The target is a Mut7-C RNase domain-containing protein from a marine sediment metagenome, and the sequence used here may represent just one domain of it. The binding site is formed mostly by helices, with contributions from loops and a strand, and it mixes aromatic and aliphatic side chains with several basic ones.

Target sequence: MKQYNPQSLTKNDSERPIFIVDMMLGRLARYLRIFGYDVLYFQKISDEDLVNKAESESRIVLTRDSRMIRRSPFKYGRVKFLFIRHDKVLKQLEQLVKELNLELKINLIRCIECNQILKKVDKERAKGKVPIFVYKSITNFAYCSNCDKYYWSGSHLELMNRRFSSLLK

The starting design is a helical minibinder of 75 residues: MEEVMKKVLEMLEAGDASVLEFVKKYAAKLSEDELKKFRHMFLEPAKEATNPQIKMFLESQIEFLKLLNIEDDEN

Co-folded model of the target and the binder:
Amino acid sequence: MKQYNPQSLTKNDSERPIFIVDMMLGRLARYLRIFGYDVLYFQKISDEDLVNKAESESRIVLTRDSRMIRRSPFKYGRVKFLFIRHDKVLKQLEQLVKELNLELKINLIRCIECNQILKKVDKERAKGKVPIFVYKSITNFAYCSNCDKYYWSGSHLELMNRRFSSLLK
Amino acid sequence: MEEVMKKVLEMLEAGDASVLEFVKKYAAKLSEDELKKFRHMFLEPAKEATNPQIKMFLESQIEFLKLLNIEDDEN
């Protein structure tokens, strides 16, 4: 079965691949969201519903289930997919970089919990909502209204980017 | 590592804002196994904390250390 090859994708953020992952790939979904990708993950979803959602929204299916990709939408090319060959998230990310040419740089674009696009907010909005030492030292906050959760940039994101760059070589 | 956690708790009790950078700098030197052990040392203090600001800080560091440890199967 032929896997998706995104040669036609540009570096335009509006044309970046968007994904839906099977239930076994929840951690992969979280890390892809950290890197700013639109990724759907449902803890409970039938194979049929997952495939229908992928088709209706033109999402690439990431799966470790070889039986799922035998379904007719994949067989006849209506739904794009990539079979994930590894069980460790780091190796899964390495495969995605190699096969889809993904850029893996941490940004404050997507909520890691719910996939909503984060909104930049003034520091005053975060007062009392983040630890006091974070509030005192951080000026840039992003907010997920669905989760009522604040994210912040700074040296912690820089540490994470350096660490992940080193590990993903 | 127990001495580092003792220092973190002392800094929190003293209201020392440099604790945020202290935890980050220490975590930066840790292996994946050490990150897991370090994160686990925060669990009981976070559960037992009565000061809401201290509790919130400890919980935020648990989340940070979880994300930092990409190879940890427990995440």

Every structure described here is a prediction, and every effect on binding is a computed judgement of the modelled interface, not a measurement.

In the starting complex, binder residues L12, A17, V19 and F57 gather around target F133, while binder Q53 and M56 meet the adjoining target stretch from V130 to I132. Binder K24, F64 and L68 lie along the target helix that carries H156, L159, M160 and R163. The binder's C-terminal tail extends to target R27 and sets I70 among target Y31, V89, L90 and F164. Each variant is made from, and compared with, the best design up to that point, called the parent sequence.

The first variant, K24L+S60E, ranks higher than the starting design. In binder helix 2, K24 touches target S155 and H156 and forms a hydrogen bond with the serine. Leucine gives up that bond but stays against both residues, suggesting that a nonpolar side chain is sufficient here. In helix 4, E60 lies against target P131 and W152 as the serine did, with a longer chain to offer their rings. Nearby, binder A17 moves from target F133 to K136, binder L20 trades target H156 for I138, and binder I54 reaches target F133. Neither edit can be credited alone, and both enter the parent sequence.

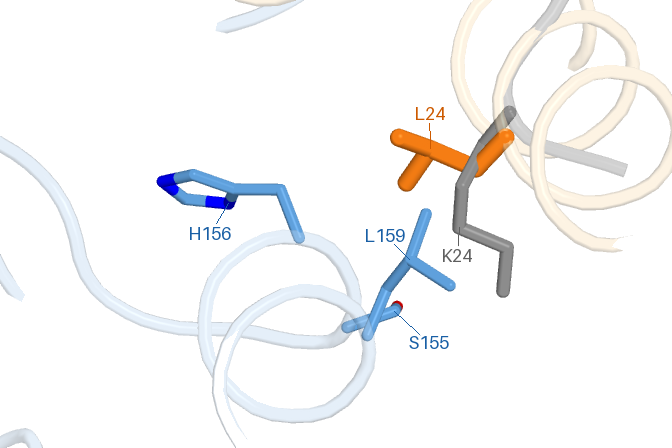
K24L beside target S155, H156 and L159, with the old side chain in gray, the new one in orange and target residues in blue. Only one of the repeated predictions is pictured each time, with dashes for its possible hydrogen bonds; only those that persist from model to model count as bonds in the text.

Q53D is predicted to be harmless, with no clear gain. Like glutamine, aspartate at this helix 4 position rests against target I132 and hydrogen-bonds to its backbone. The shorter polar group appears able to do the same job, and the parent sequence keeps Q53.

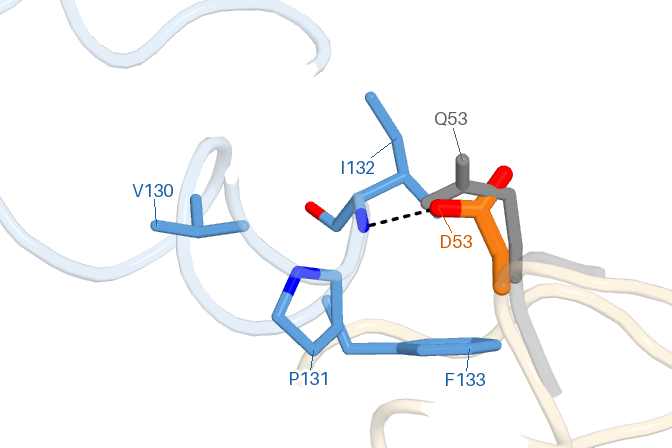
Q53D with target V130, P131, I132 and F133.

With L67R, predicted binding is much weaker. Near the end of helix 4, L67 makes a backbone hydrogen bond to target Y31 and nestles against target I34 and I112. The variant cannot be placed reliably on the target, so its contacts are unknown. A charged guanidinium group is probably a poor partner for two isoleucines, and the edit is dropped.

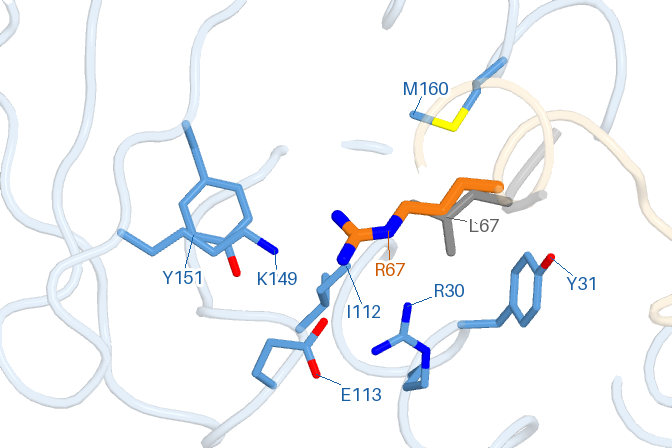
L67R overlaid on the parent's pose, near target R30, Y31, I112, E113 and M160.

L35Q+L68Y ranks far lower than the parent sequence. Binder L35, in helix 3, contacts target R163, while binder L68, in helix 4, sits against target L159, M160 and R163. No dependable arrangement of the complex emerges once both are replaced. Glutamine adds polarity and tyrosine adds bulk where leucines had fitted, so either or both could be responsible, and neither is kept.

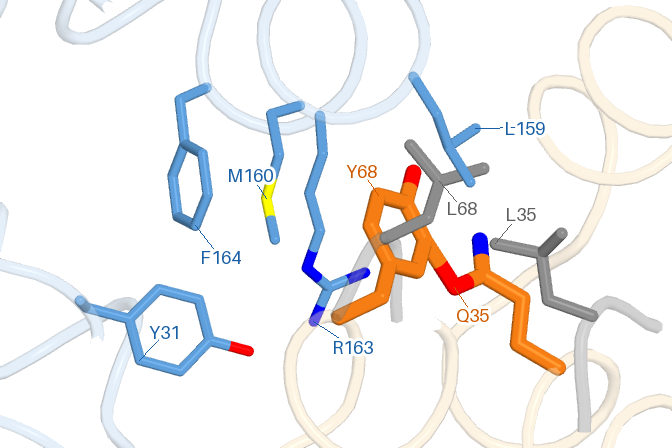
L35Q+L68Y with target Y31, L159, M160, R163 and F164.

For A28T+F57T, predicted binding is far weaker. Binder A28, in helix 2, only grazes target L159 and R163, whereas F57, in helix 4, lays its ring against target P131 and F133. The variant has no well-defined position on the target. Threonine is too small to replace an aromatic ring, and its branched side chain is less suited to a helix than alanine, so there are plausible costs at both positions. Their shares cannot be separated, and both edits are discarded.

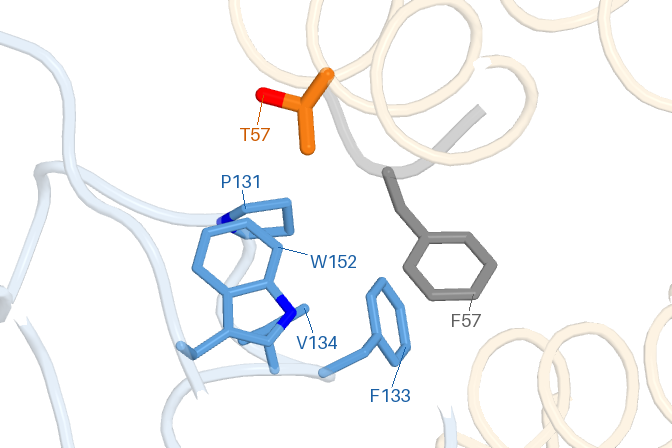
F57T overlaid on the parent's pose, with target P131, F133, V134 and W152.

The single edit L35P is predicted to be very harmful. The leucine leans on target R163, and with proline the position of the whole binder becomes uncertain. Proline lacks the amide hydrogen used in helical bonding and may distort helix 3. Loss of the leucine side chain itself could also contribute, which would fit L35Q+L68Y too. L35 stays.

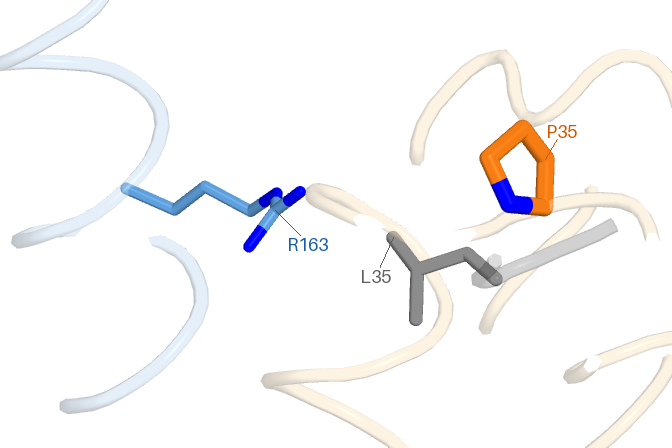
L35P overlaid on the parent's pose, beside target R163.

L67K ranks far lower. The binder adopts a different pose, in which position 67 leaves target Y31, I34 and I112 and the new lysine lies near the like charge of target K88. Together with L67R, this suggests that the patch needs a hydrophobic side chain and does not accept a long, positively charged one. The parent sequence retains leucine.

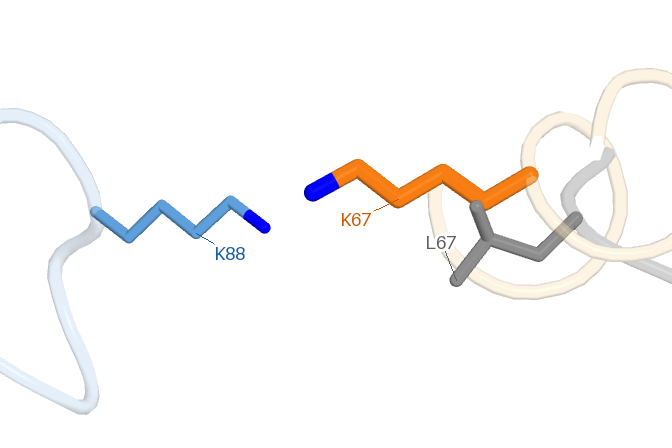
L67K near target K88, with the parent binder overlaid on the variant's pose.

S31L leaves predicted binding about the same. This position lies in the loop between binder helices 2 and 3, and serine and leucine alike make only glancing contact with target R163. The added hydrophobic surface seems to find little to cover, and the edit is not carried forward.

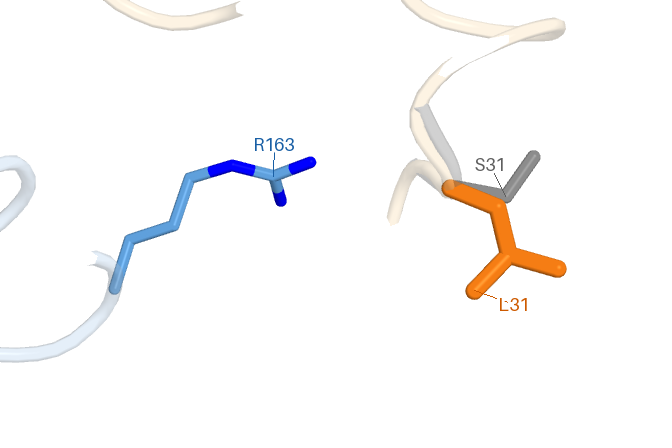
S31L beside target R163.

E60D ranks about level with the parent sequence. The shorter acid stays against target W152 but no longer reaches P131, while binder L68 gains a backbone hydrogen bond to target R163. The exact length of the side chain at position 60 appears to matter little, and E60 remains.

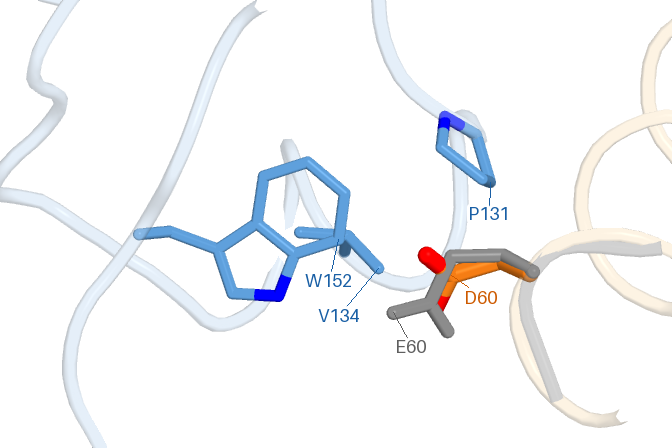
E60D with target P131, V134 and W152.

Predicted binding is much weaker with L30E. In the loop after binder helix 2, L30 forms a backbone hydrogen bond with target R163, and the variant yields no trustworthy complex. Because glutamate has the same backbone, this contact does not explain the result. One possibility is that the leucine side chain helps hold the binder's own fold together. The edit is rejected.

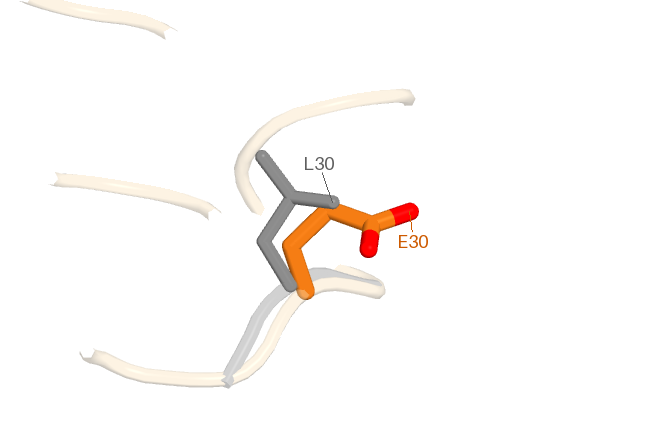
L30E overlaid on the parent's pose, with no target residue close enough to be drawn.

L12F is predicted to be strongly harmful. Phenylalanine at this helix 1 position still touches target F133, as leucine does, but the binder shifts. Binder A17 loses target K136, binder L20 loses target I138, and the backbone hydrogen bond from binder L30 to target R163 disappears. The larger, more rigid ring may crowd the cluster around target F133 and displace the rest of the interface. L12 is kept.

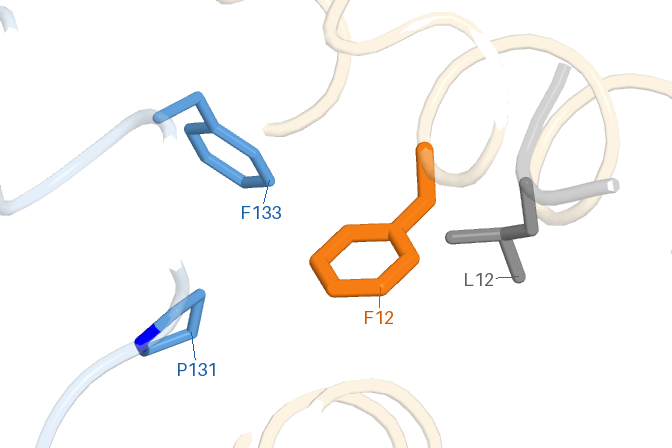
L12F with target P131 and F133.

The variant Q53I ranks far lower than the parent sequence. Isoleucine has no polar group to bond with the backbone of target I132, and the binder settles in another pose, with I53 against target I34 and Y151. Since aspartate preserves both the bond and the ranking, this polar contact probably helps fix the binder's position. Glutamine stays.

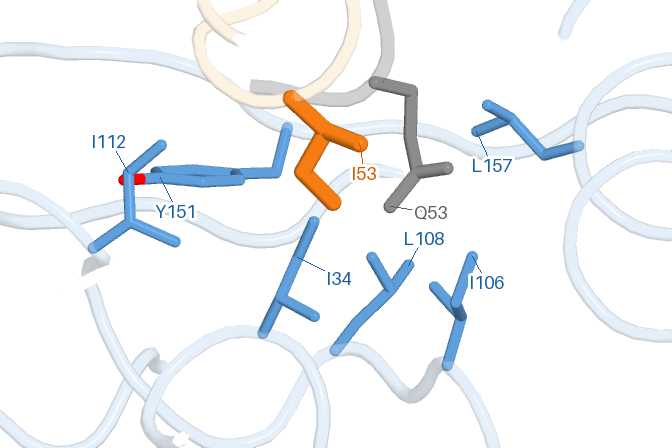
Q53I near target I34, I112 and Y151, with the parent binder overlaid on the variant's pose.

L12I makes no appreciable difference to predicted binding. Isoleucine maintains the contact with target F133, although binder I54 loses its own contact with that ring. Set beside L12F, the result suggests that position 12 tolerates a change in branching more readily than a bulky aromatic group. The parent sequence is unchanged.

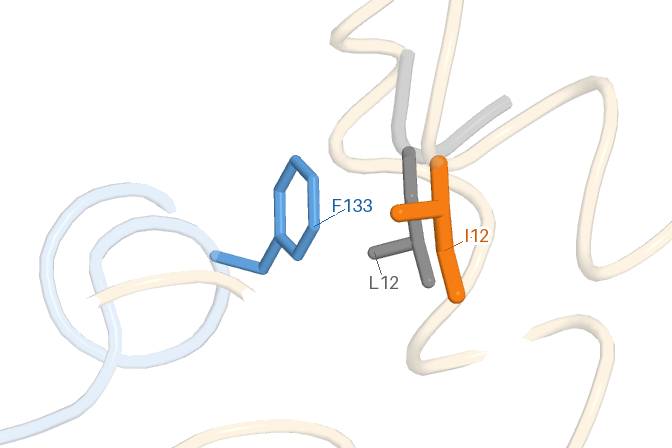
L12I beside target F133.

F64Y is predicted to be helpful. In helix 4, F64 lies against target H156, L159 and M160. Tyrosine keeps the contacts with H156 and M160, loses that with L159, and adds a hydrogen bond to the backbone of target H156. The likely benefit is that the hydroxyl finds a polar partner while the ring preserves most of the nonpolar contact. Y64 joins the parent sequence.

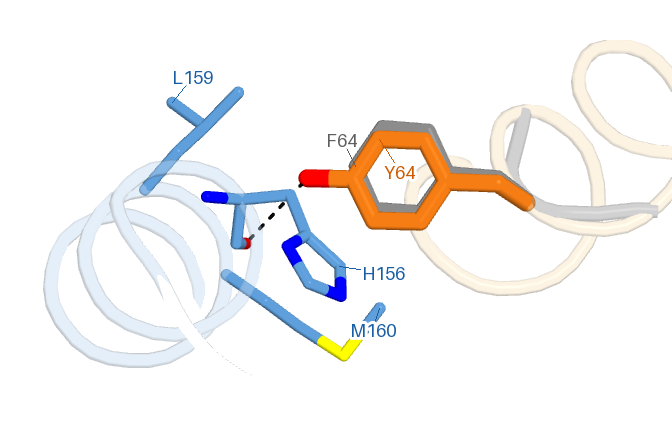
F64Y with target H156, L159 and M160.

With I70A+E71V, predicted binding is far weaker. In the binder's tail, I70 fits among target Y31, V89, L90 and F164 and makes a backbone hydrogen bond to target R27. Alanine retains only Y31 and L90. Binder E71 rests on target L90, whereas valine merely brushes L90 and R27. Elsewhere, binder L68 gains a backbone hydrogen bond to target R163, but binder A17 and E21 lose hydrogen bonds to target S137 and S155, respectively, and binder E60 parts from target W152. An underfilled hydrophobic pocket is a plausible cause, though the effect of E71V cannot be separated from it. Neither edit is retained.

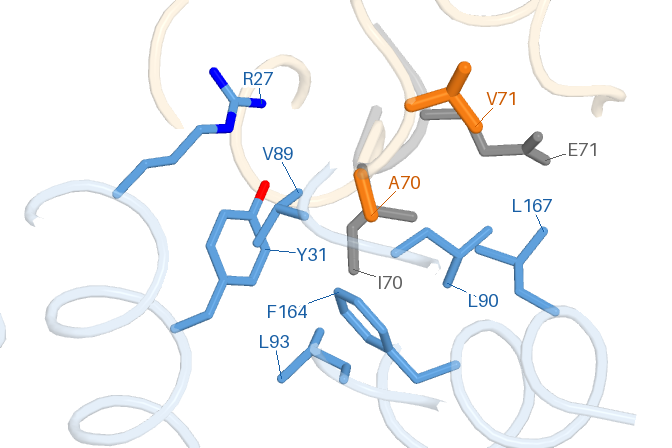
I70A+E71V with target R27, Y31, V89, L90 and F164.

Q61M ranks higher than the parent sequence. Glutamine at this helix 4 position has no consistent contact with the target, while methionine reaches target W152. Binder L20 and L24 also come to rest on that tryptophan, and binder K25 meets target L159 as binder A28 leaves it. The hydrogen bonds from binder A17 and E21 to target S137 and S155 are lost. The flexible, nonpolar methionine appears to complete a hydrophobic cluster around the indole ring that outweighs those bonds. M61 is carried forward.

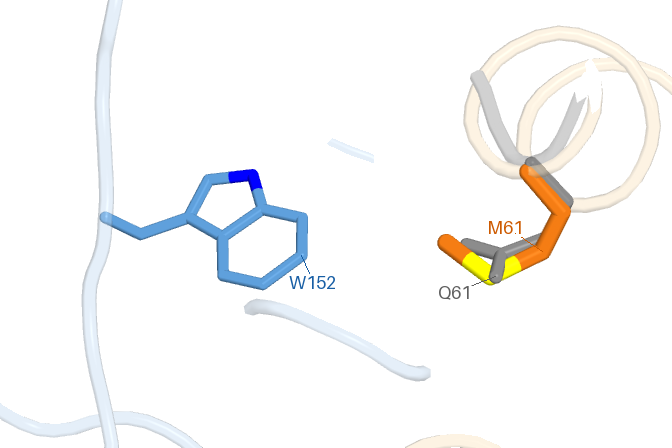
Q61M beside target W152.

N69D is predicted to be harmful. At the start of the binder's tail, N69 lies at the fringe of target R27 and Y31, and aspartate gains a backbone hydrogen bond to R27. The losses occur farther away. Binder A28 regains target L159 but gives up a backbone hydrogen bond to target R163, binder E32 leaves target L167, and binder Y64 loses its hydrogen bond to target H156. The local gain may come at the expense of the fit along that target helix, and N69 is kept.

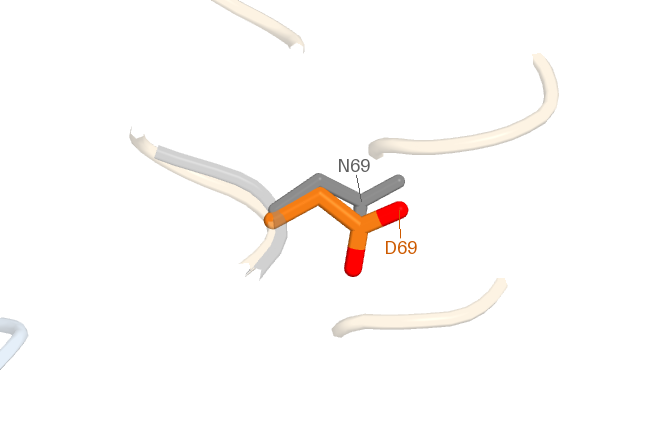
N69D, with no target residue close enough to be drawn.

M56F+I70L ranks far lower. Binder M56, in helix 4, lies over target V130 and P131, and binder I70 occupies the pocket formed by target Y31, V89, L90 and F164. With both replaced, the prediction does not settle on a reliable complex. Phenylalanine may be too rigid for the surface that methionine follows, or leucine may have an unsuitable shape for the pocket, and this variant cannot distinguish the two. Both edits are dropped.

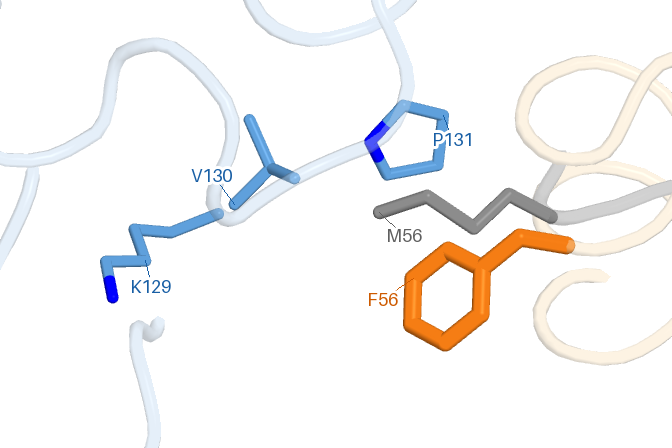
M56F overlaid on the parent's pose, with target K129, V130 and P131.

The best design overall is K24L+S60E+Q61M+F64Y. It ranks far higher than the starting design, and its interface is predicted with confidence.

Final sequence: MEEVMKKVLEMLEAGDASVLEFVLKYAAKLSEDELKKFRHMFLEPAKEATNPQIKMFLEEMIEYLKLLNIEDDEN

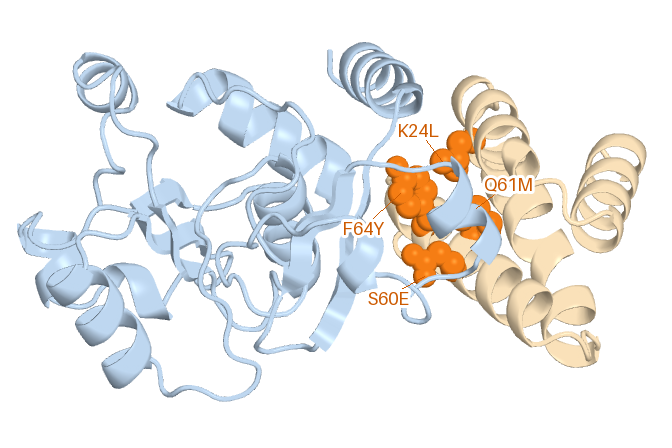
The whole final complex, with the target in pale blue, the binder in pale orange and the side chains that differ from the start as orange spheres.

The predictions favor a binder that surrounds target W152 with nonpolar side chains and offers target H156 a hydrogen bond. Methionine at binder position 61, alongside L20 and L24, serves the first purpose, and tyrosine at 64 serves the second. Q61M and F64Y each strengthen predicted binding as single edits, whereas K24L and S60E are supported only as a pair, and either acid suits position 60. Around target P131 to F133, the preferred arrangement has leucine or isoleucine at binder position 12 and a hydrogen-bonding glutamine or aspartate at 53. Leucine is favored at 67, facing target I34, and at 30 and 35, near target R163. Binder M56, F57, L68 and I70 supply further hydrophobic contact and are best retained, although the evidence for each comes from paired edits.

The predictions argue against a positive charge at binder position 67, glutamate at 30, proline at 35, an aromatic ring at 12, a nonpolar side chain at 53 and, less strongly, aspartate at 69. Added hydrophobicity brings no predicted gain at the peripheral position 31. They favor edits that give a side chain a suitable partner on the target while leaving the binder's overall placement intact.